User: The target is an ABM domain-containing protein from Nitrosocosmicus.

Target sequence: MSENIHVRAEFLIKEDNVEQFKKLIREMSRAVEVNEPTTLVYQAYFNTDGTKCMVPETYVDSKAVISHNESDASKMILPKIFNIAKLNTLDVYGNPNNELKKLLVGFNSQIFNLYTGFSRKGE

Starting nanobody, numbered sequentially along the chain: QVQLQESGGGLVQAGGSLRLSCAVSGITLAFYNMYWYRQAPGKQRELVAIIINGDIKYYADSAKGRFTISRDNTKNTVYLQMDNLKPEDTAVYYCNAFRRKNDYWGQGTQVTVSS

Predicted complex (target, then binder):
Amino acid sequence: MSENIHVRAEFLIKEDNVEQFKKLIREMSRAVEVNEPTTLVYQAYFNTDGTKCMVPETYVDSKAVISHNESDASKMILPKIFNIAKLNTLDVYGNPNNELKKLLVGFNSQIFNLYTGFSRKGE
Amino acid sequence: QVQLQESGGGLVQAGGSLRLSCAVSGITLAFYNMYWYRQAPGKQRELVAIIINGDIKYYADSAKGRFTISRDNTKNTVYLQMDNLKPEDTAVYYCNAFRRKNDYWGQGTQVTVSS
């Protein structure tokens, strides 16, 4: 029923790199907000010392996830992020199509299919 | 036992090409984010290229347009094709596999680019 795809990415950051990572993820979030209307949510949450960052994302559908992954923002900013942080996990919630499933194999993502629940208006 | 074995380094003149290989055993390469780093004497280790999620590739600015990362899952091997080499590319090149806090490194292979 819902075509929305939710992604949860976890980054591990060395203490010396926390401030630079915060700068880069803010730059990423702003670029996505301005340029990617099919990305509905893109947020970054840090643990107390900033060495772990959870990035919840919501996309209108599987095509939107693929489009974000191929975007100028991803091509320009993600290499800078990967220079100072490691992607620990990337898990997916929803019902991805076959094209997105192929993409997710490379991340060894866990996929959690929608069983029940609701979203308020605008989701 | 997990092993990453780099090869293909050596001495090359500026403008030349080299192909580095990283043969991986003890893990299935397709499930890992694979990185090439390099470290020149007296410098910090720096990212060169990443291949993640099938064939999604990212390059450091110093490598864009000249270097290509690729992988062969049937041989469990990652490659770095380095074209139009410059003396500033001289470094030890390291292969790295990372997944879910598992962080494996090779021993490195020396690349020396003469002018």

Structures and outcomes here are computed, not measured, and each effect reflects how a structure prediction model rates the interface.

The first trial changes the binder by Asn53→Arg + Tyr58→Arg. What happens?

Model: Predicted binding is reduced. Both positions lie in CDR2, but the model cannot place the nanobody reliably with or without these arginines, so there are no contacts to explain the result. The starting design remains the parent, the one that further changes are made on.

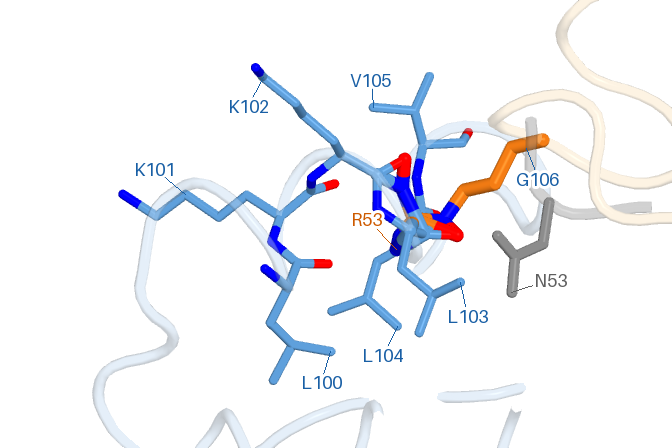
Asn53→Arg beside target residues Leu100 to Gly106, with the old side chain gray, the new one orange and the target's residues blue. These views use one predicted model apiece and draw its polar contacts as dashes; only those that persist from model to model count as bonds in the text.

User: What about Asn33→Gln?

Model: The design is far more likely to bind, by the model, and becomes the parent. The nanobody now takes a defined position, with Gln33 in CDR1 hydrogen-bonding to the backbone of the target's strand residue Leu87. Glutamine has the same amide as asparagine on a side chain one carbon longer, which may supply the reach this bond needs.

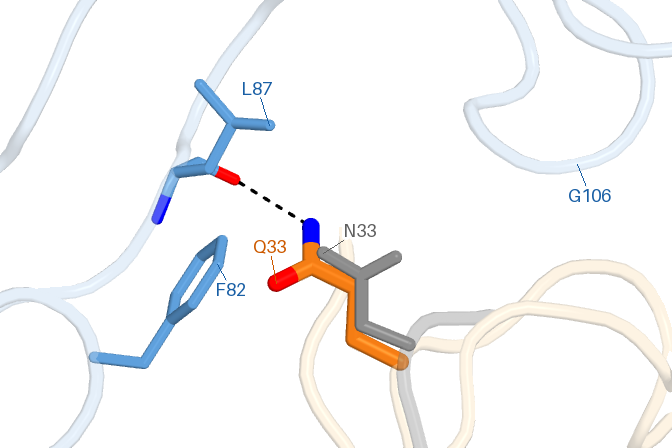
Asn33→Gln with target residues Phe82, Leu87 and Gly106.

User: And Ala30→Ile + Phe98→Tyr?

Model: Predicted binding is improved, and both changes are kept. In CDR1, Ala30 has no lasting contact, whereas Ile30 rests against the target's Val105, a natural hydrophobic pairing. In CDR3, Tyr98 keeps phenylalanine's contacts with target Lys86 and Asn88 and adds a hydrogen bond to Asn88, as its hydroxyl allows.

Elsewhere in the binder, Phe31 meets Val105, Asn53 bonds to the Lys102 backbone, and Tyr35 trades Lys86 for Phe82. This trial cannot divide the credit between the two changes.

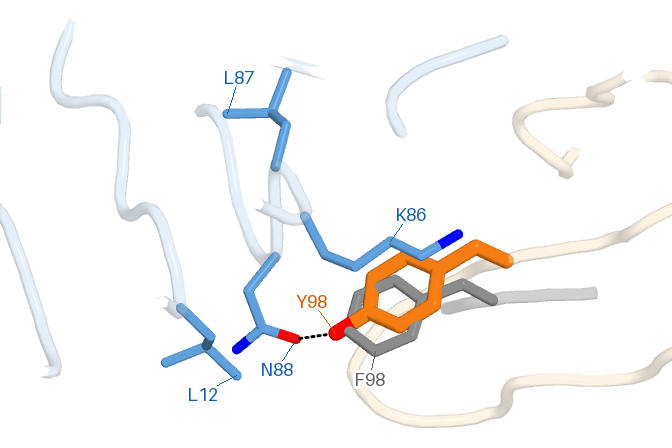
Phe98→Tyr with target residues Leu12, Lys86, Leu87 and Asn88.

User: What does Phe31→Arg + Asn53→Gly do?

Model: By the model, this design is more likely to bind, so it is the new parent. The contacts do not explain why. Phe31 and Asn53 both lie against the target's Val105, and Asn53 bonds to the Lys102 backbone. Their replacements only graze the target, Arg31 at Val105, Gly106 and Asn108, and Gly53 at Gly106. Glycine might let CDR2 settle more comfortably, but neither change is tested alone.

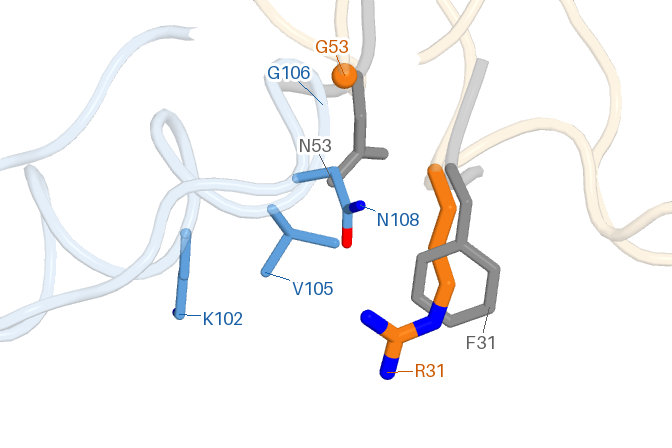
Asn53→Gly + Phe31→Arg with target residues Lys102, Val105, Gly106 and Asn108.

User: Next is Tyr59→Arg + Tyr98→Phe.

Model: Predicted binding is sharply reduced, and the parent stays. Phe98 still meets the target's Lys86 but has no hydroxyl to bond with Asn88. Position 59 in CDR2 brushes target Lys75 and Pro79 with either residue, yet the binder's neighboring Tyr58 loses its bond to the Asn69 backbone and its contact with Lys75. Either change could be responsible.

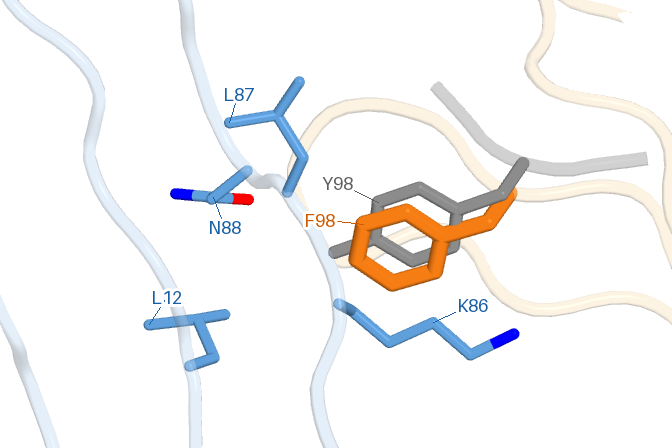
Tyr98→Phe with target residues Leu12, Lys86, Leu87 and Asn88.

User: How does Tyr58→Ser fare?

Model: The model makes it much less likely to bind, so it is dropped. Tyr58 hydrogen-bonds to the target's Asn69, including its backbone, and lies across the helical surface of Ser74, Lys75, Leu78, Pro79 and Phe82. Serine reaches only Pro79, touching it and bonding to its backbone.

The nanobody also shifts. Its Leu47 loses Pro79 and Asn83 and its Ile52 loses Gly106, while new contacts form at Arg31, Gln33 and Tyr35. The large ring appears to anchor the arrangement.

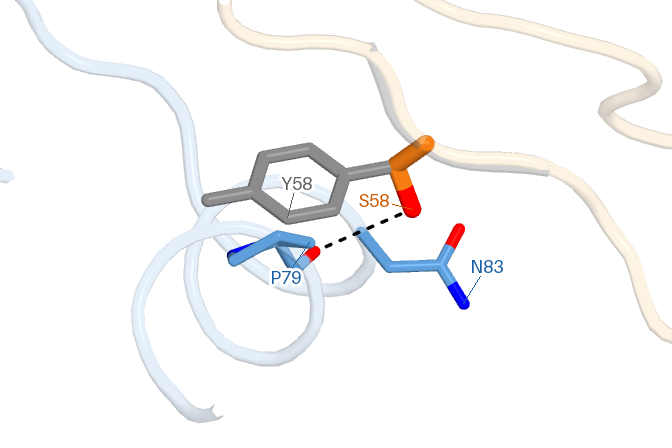
Tyr58→Ser, with the old binder laid onto the new pose, beside target residues Pro79 and Asn83.

User: What about Ile30→Phe + Ile50→Arg?

Model: Predicted binding is greatly reduced, and neither is kept. In the parent, Ile30 sits against the target's Val105 and Ile50, in CDR2, against Phe82. With the changes, the model finds no dependable placement. A long, charged arginine at a hydrophobic contact is a plausible cause, though the bulkier Phe30 could contribute too.

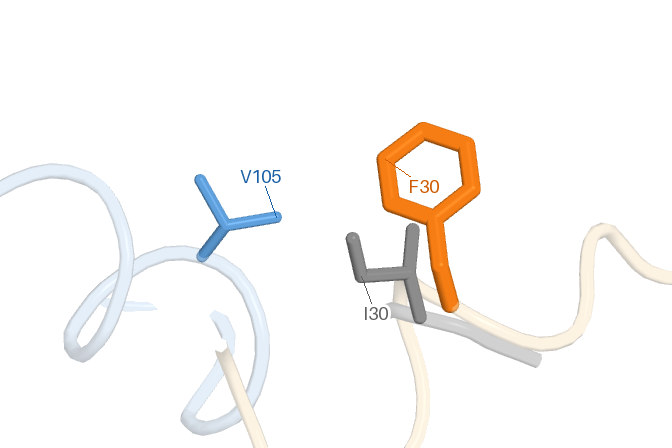
Ile30→Phe with target residue Val105.

User: And Ile30→Ala + Tyr59→Phe?

Model: Predicted binding is essentially unchanged, so the parent stands. Ala30 gives up close contact with the target's Val105 and only skims it and Gly106. Phe59 still brushes Pro79, though no longer Lys75. Unless the effects cancel, neither the bulk of Ile30 nor the hydroxyl of Tyr59 matters much here.

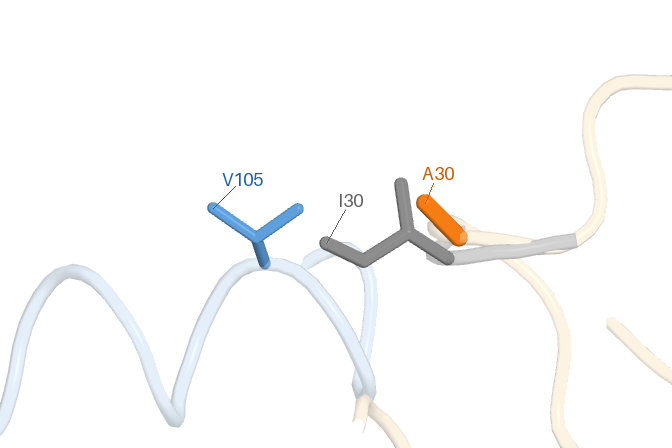
Ile30→Ala with target residue Val105.

User: What happens with Lys101→Leu?

Model: The design is about as likely to bind, by the model, and Lys101 is retained. This CDR3 lysine touches the target's Leu12 and bonds to Asn88 through its own backbone. Leucine keeps that bond and leans on Asn88 instead of Leu12. The binder's Tyr98 also gains contact with Asn88, and Arg100 forms a backbone-to-backbone bond with it, without any clear benefit.

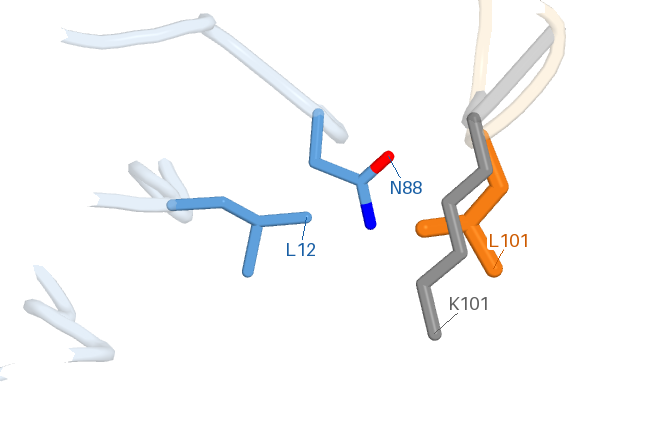
Lys101→Leu with target residues Leu12 and Asn88.

User: Then Tyr32→Gln + Tyr59→Gln?

Model: This pair is far less likely to bind, by the model, and is set aside. The contacts hardly account for it. Position 32 in CDR1 grazes the target's Gly106 before and after, position 59 loses only a faint touch of Lys75, and the binder's Lys101 gains contact with Asn88. One or both rings may help shape the binder's loops.

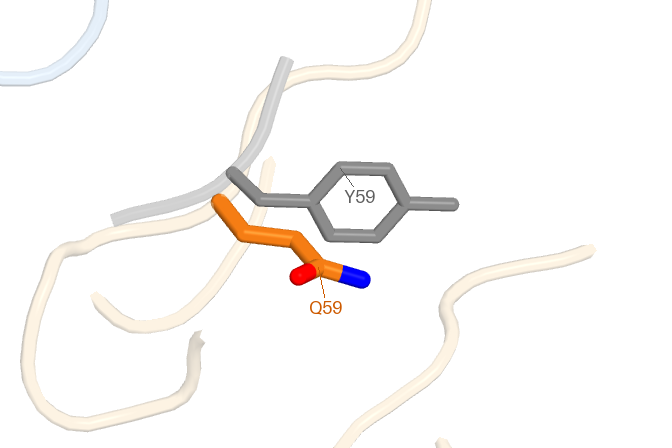
Tyr59→Gln, with no target residue close enough to be drawn.

User: What does Gln33→Arg + Arg100→Gln do?

Model: Predicted binding is heavily reduced, leaving the parent in place. Arg33 keeps the bond to the target's Leu87 backbone and adds contact with that residue. In CDR3, Arg100 lies against target Thr89, whereas Gln100 bonds to Asn108 instead, and Lys101 gains contact with Asn88. A charge at 33 may be poorly accommodated, or the Thr89 contact may be missed; the trial cannot separate these.

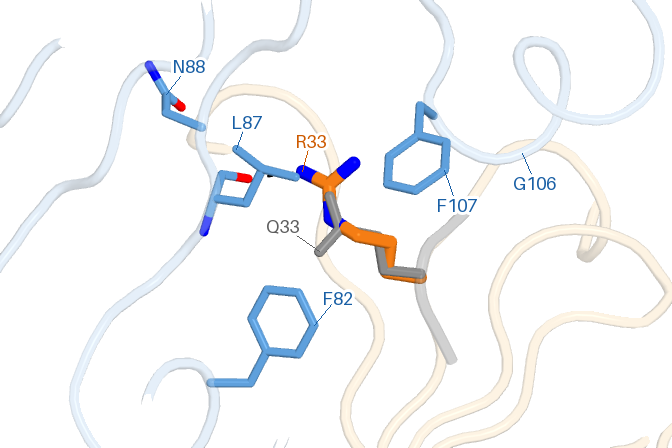
Gln33→Arg with target residues Phe82, Leu87, Asn88, Gly106 and Phe107.

User: How about Tyr58→Asn?

Model: The model rates it much less likely to bind, and Tyr58 stays. Asparagine touches only the target's Pro79, losing the bonds to Asn69 and the rest of the helical surface. The binder's Ile52 trades Gly106 for Phe82 and Ile56 meets Asn69, but these do not compensate. As with serine, a small polar side chain seems unable to match tyrosine's reach and breadth.

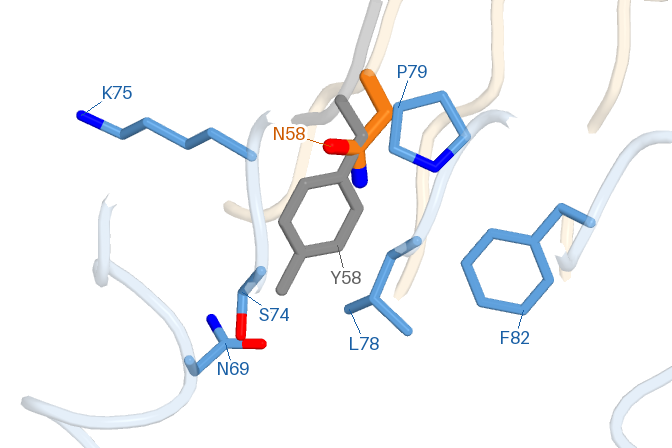
Tyr58→Asn with target residues Asn69, Ser74, Lys75, Leu78, Pro79 and Phe82.

User: And Lys101→Glu?

Model: Predicted binding holds level, and the parent is unchanged. Glutamate keeps both the contact with target Leu12 and the backbone bond to Asn88, while the binder's Ile52 picks up Phe82. Reversing the charge has little effect, which suggests that the lysine's charge is not doing important work.

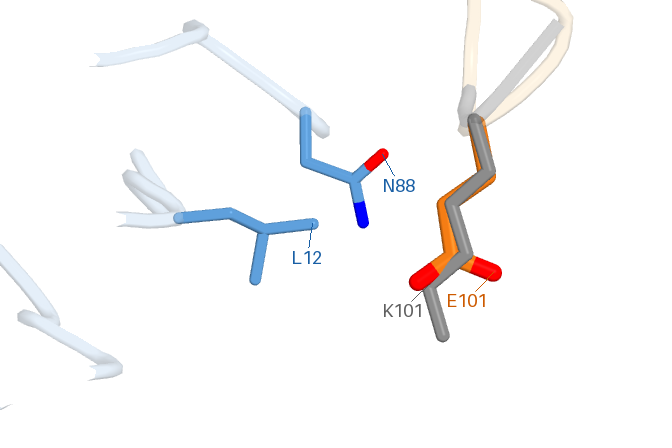
Lys101→Glu with target residues Leu12 and Asn88.

User: What comes of Gln33→Phe + Arg100→Lys?

Model: There is a large reduction in predicted binding, so both are discarded. Phe33 nestles among the target's Phe82, Leu87 and Phe107, but its ring cannot make glutamine's hydrogen bond to the Leu87 backbone. Lys100 preserves the positive charge and the Thr89 contact. That makes position 33 the likelier cause, perhaps because a backbone group is left without its partner, though the change is not isolated.

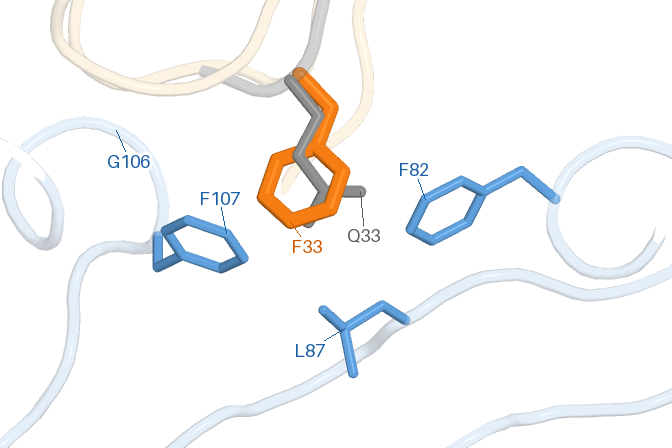
Gln33→Phe with target residues Phe82, Leu87, Gly106 and Phe107.

User: What about Ile56→Leu?

Model: Predicted binding is improved, and this becomes the parent. In CDR2, Leu56 keeps isoleucine's contacts with the target's Leu103 and Phe107 and also reaches Asn69, while the binder's Ile52 gains Phe82. Leucine is the same size but branches farther from the backbone, which probably fits this largely hydrophobic patch better.

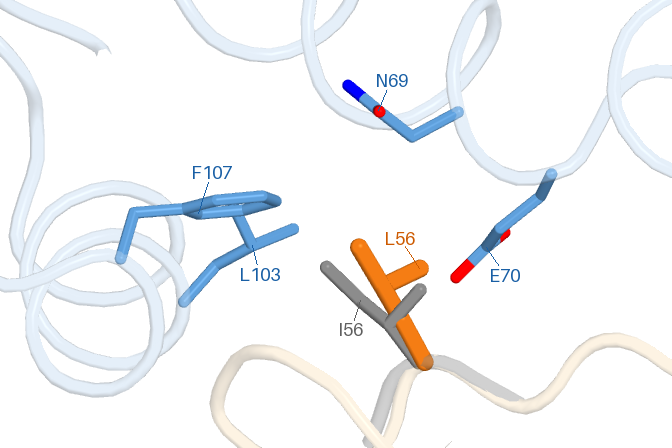
Ile56→Leu with target residues Asn69, Glu70, Leu103 and Phe107.

User: And Lys101→Arg?

Model: By the model, the design is about equally likely to bind, so lysine stays. Arginine loses the contact with target Leu12 but keeps the backbone bond to Asn88. Every residue tried here makes that bond, which may be why the side chain matters so little.

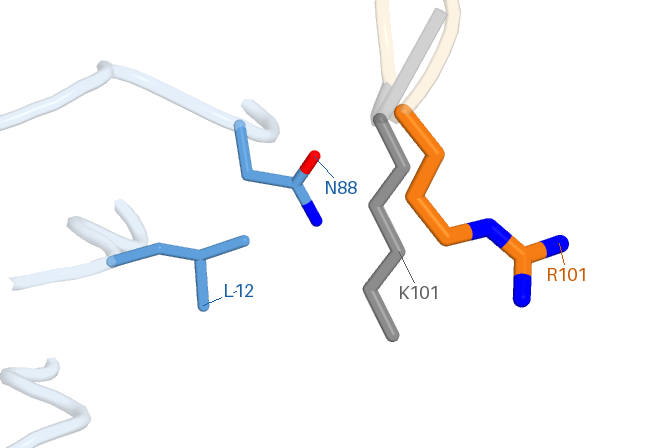
Lys101→Arg with target residues Leu12 and Asn88.

User: What does Tyr59→Thr do?

Model: Predicted binding is reduced, and the change is not kept. Threonine brushes the target's Lys75 and Pro79 just as tyrosine does, so the contacts offer no explanation. Designs with arginine or glutamine here also lose ground while the one with phenylalanine does not, although each carries another change. An aromatic ring may support CDR2 and the neighboring Tyr58.

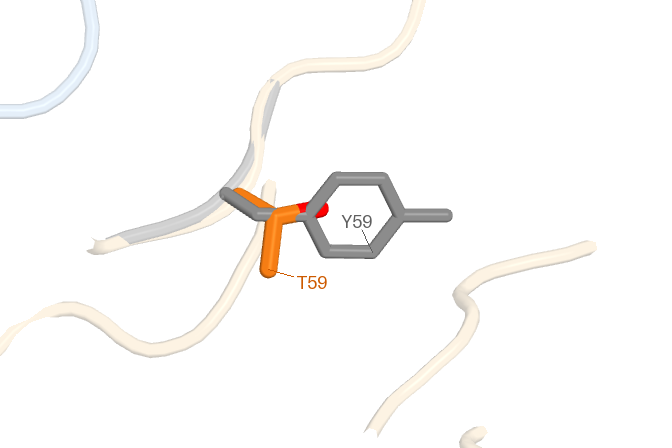
Tyr59→Thr, with no target residue close enough to be drawn.

User: How does Leu29→Ile + Asp55→Ser fare?

Model: Predicted binding is much the same, and the parent remains. Neither position 29 in CDR1 nor position 55 in CDR2 makes a persistent contact with the target before or after, which fits the lack of effect.

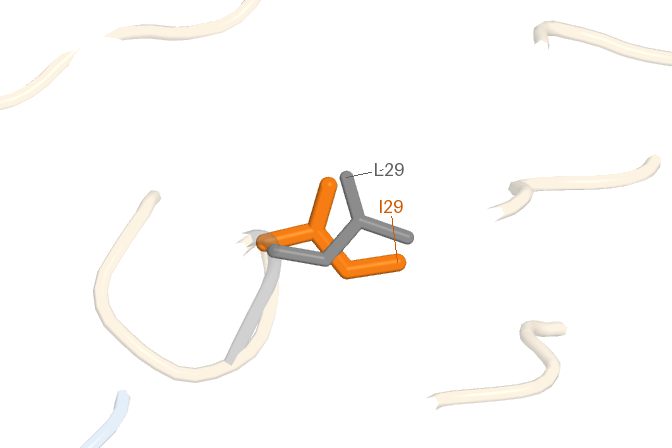
Leu29→Ile, with no target residue close enough to be drawn.

User: Which design is best overall?

Model: The one carrying Ala30→Ile + Phe31→Arg + Asn33→Gln + Asn53→Gly + Ile56→Leu + Phe98→Tyr. By the model, it is far more likely to bind than the start, and its interface is confidently predicted.

Final sequence: QVQLQESGGGLVQAGGSLRLSCAVSGITLIRYQMYWYRQAPGKQRELVAIIIGGDLKYYADSAKGRFTISRDNTKNTVYLQMDNLKPEDTAVYYCNAYRRKNDYWGQGTQVTVSS

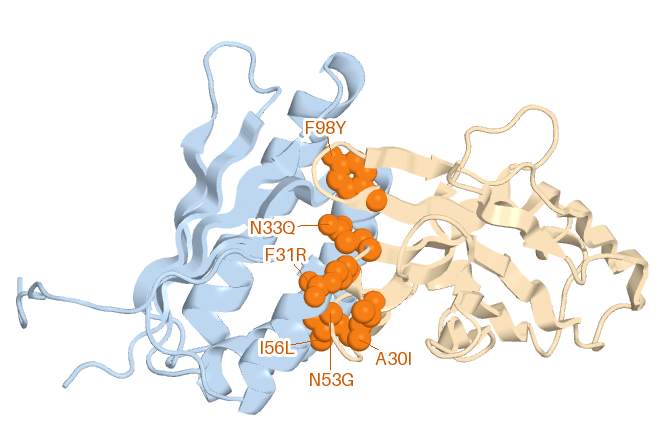
The whole final complex, with the target pale blue, the binder pale orange and the side chains that differ from the start as orange spheres.

User: So what does this target want from a binder?

Model: The predictions favor hydrophobic cover for its helices and well-placed hydrogen bonds to its strand. On the helices, the binder's Tyr58 spans the surface from Ser74 to Phe82 and bonds to the Asn69 backbone. Tyr35, Ile50 and Ile52 gather around target Phe82, and leucine is preferred to isoleucine at 56, against Leu103 and Phe107.

Along the strand, the predictions favor Gln33 for the Leu87 backbone and, less certainly, Tyr98 for Asn88. The binder's Tyr37 and Asn96 bond to target Lys86, Arg100 lies against Thr89, and framework Leu47 and Lys64 hold Asn83 and Lys75, though none of these is varied alone. An aromatic residue is favored at 59 despite its slight contact. Position 101 accepts varied side chains, and 29, 30 and 55 tolerate modest swaps.

The clearest things to avoid are small polar residues at 58, asparagine at 33 and threonine at 59. Arginine at 50, arginine or phenylalanine at 33 and glutamine at 32 are also suspect, but only on the evidence of paired changes.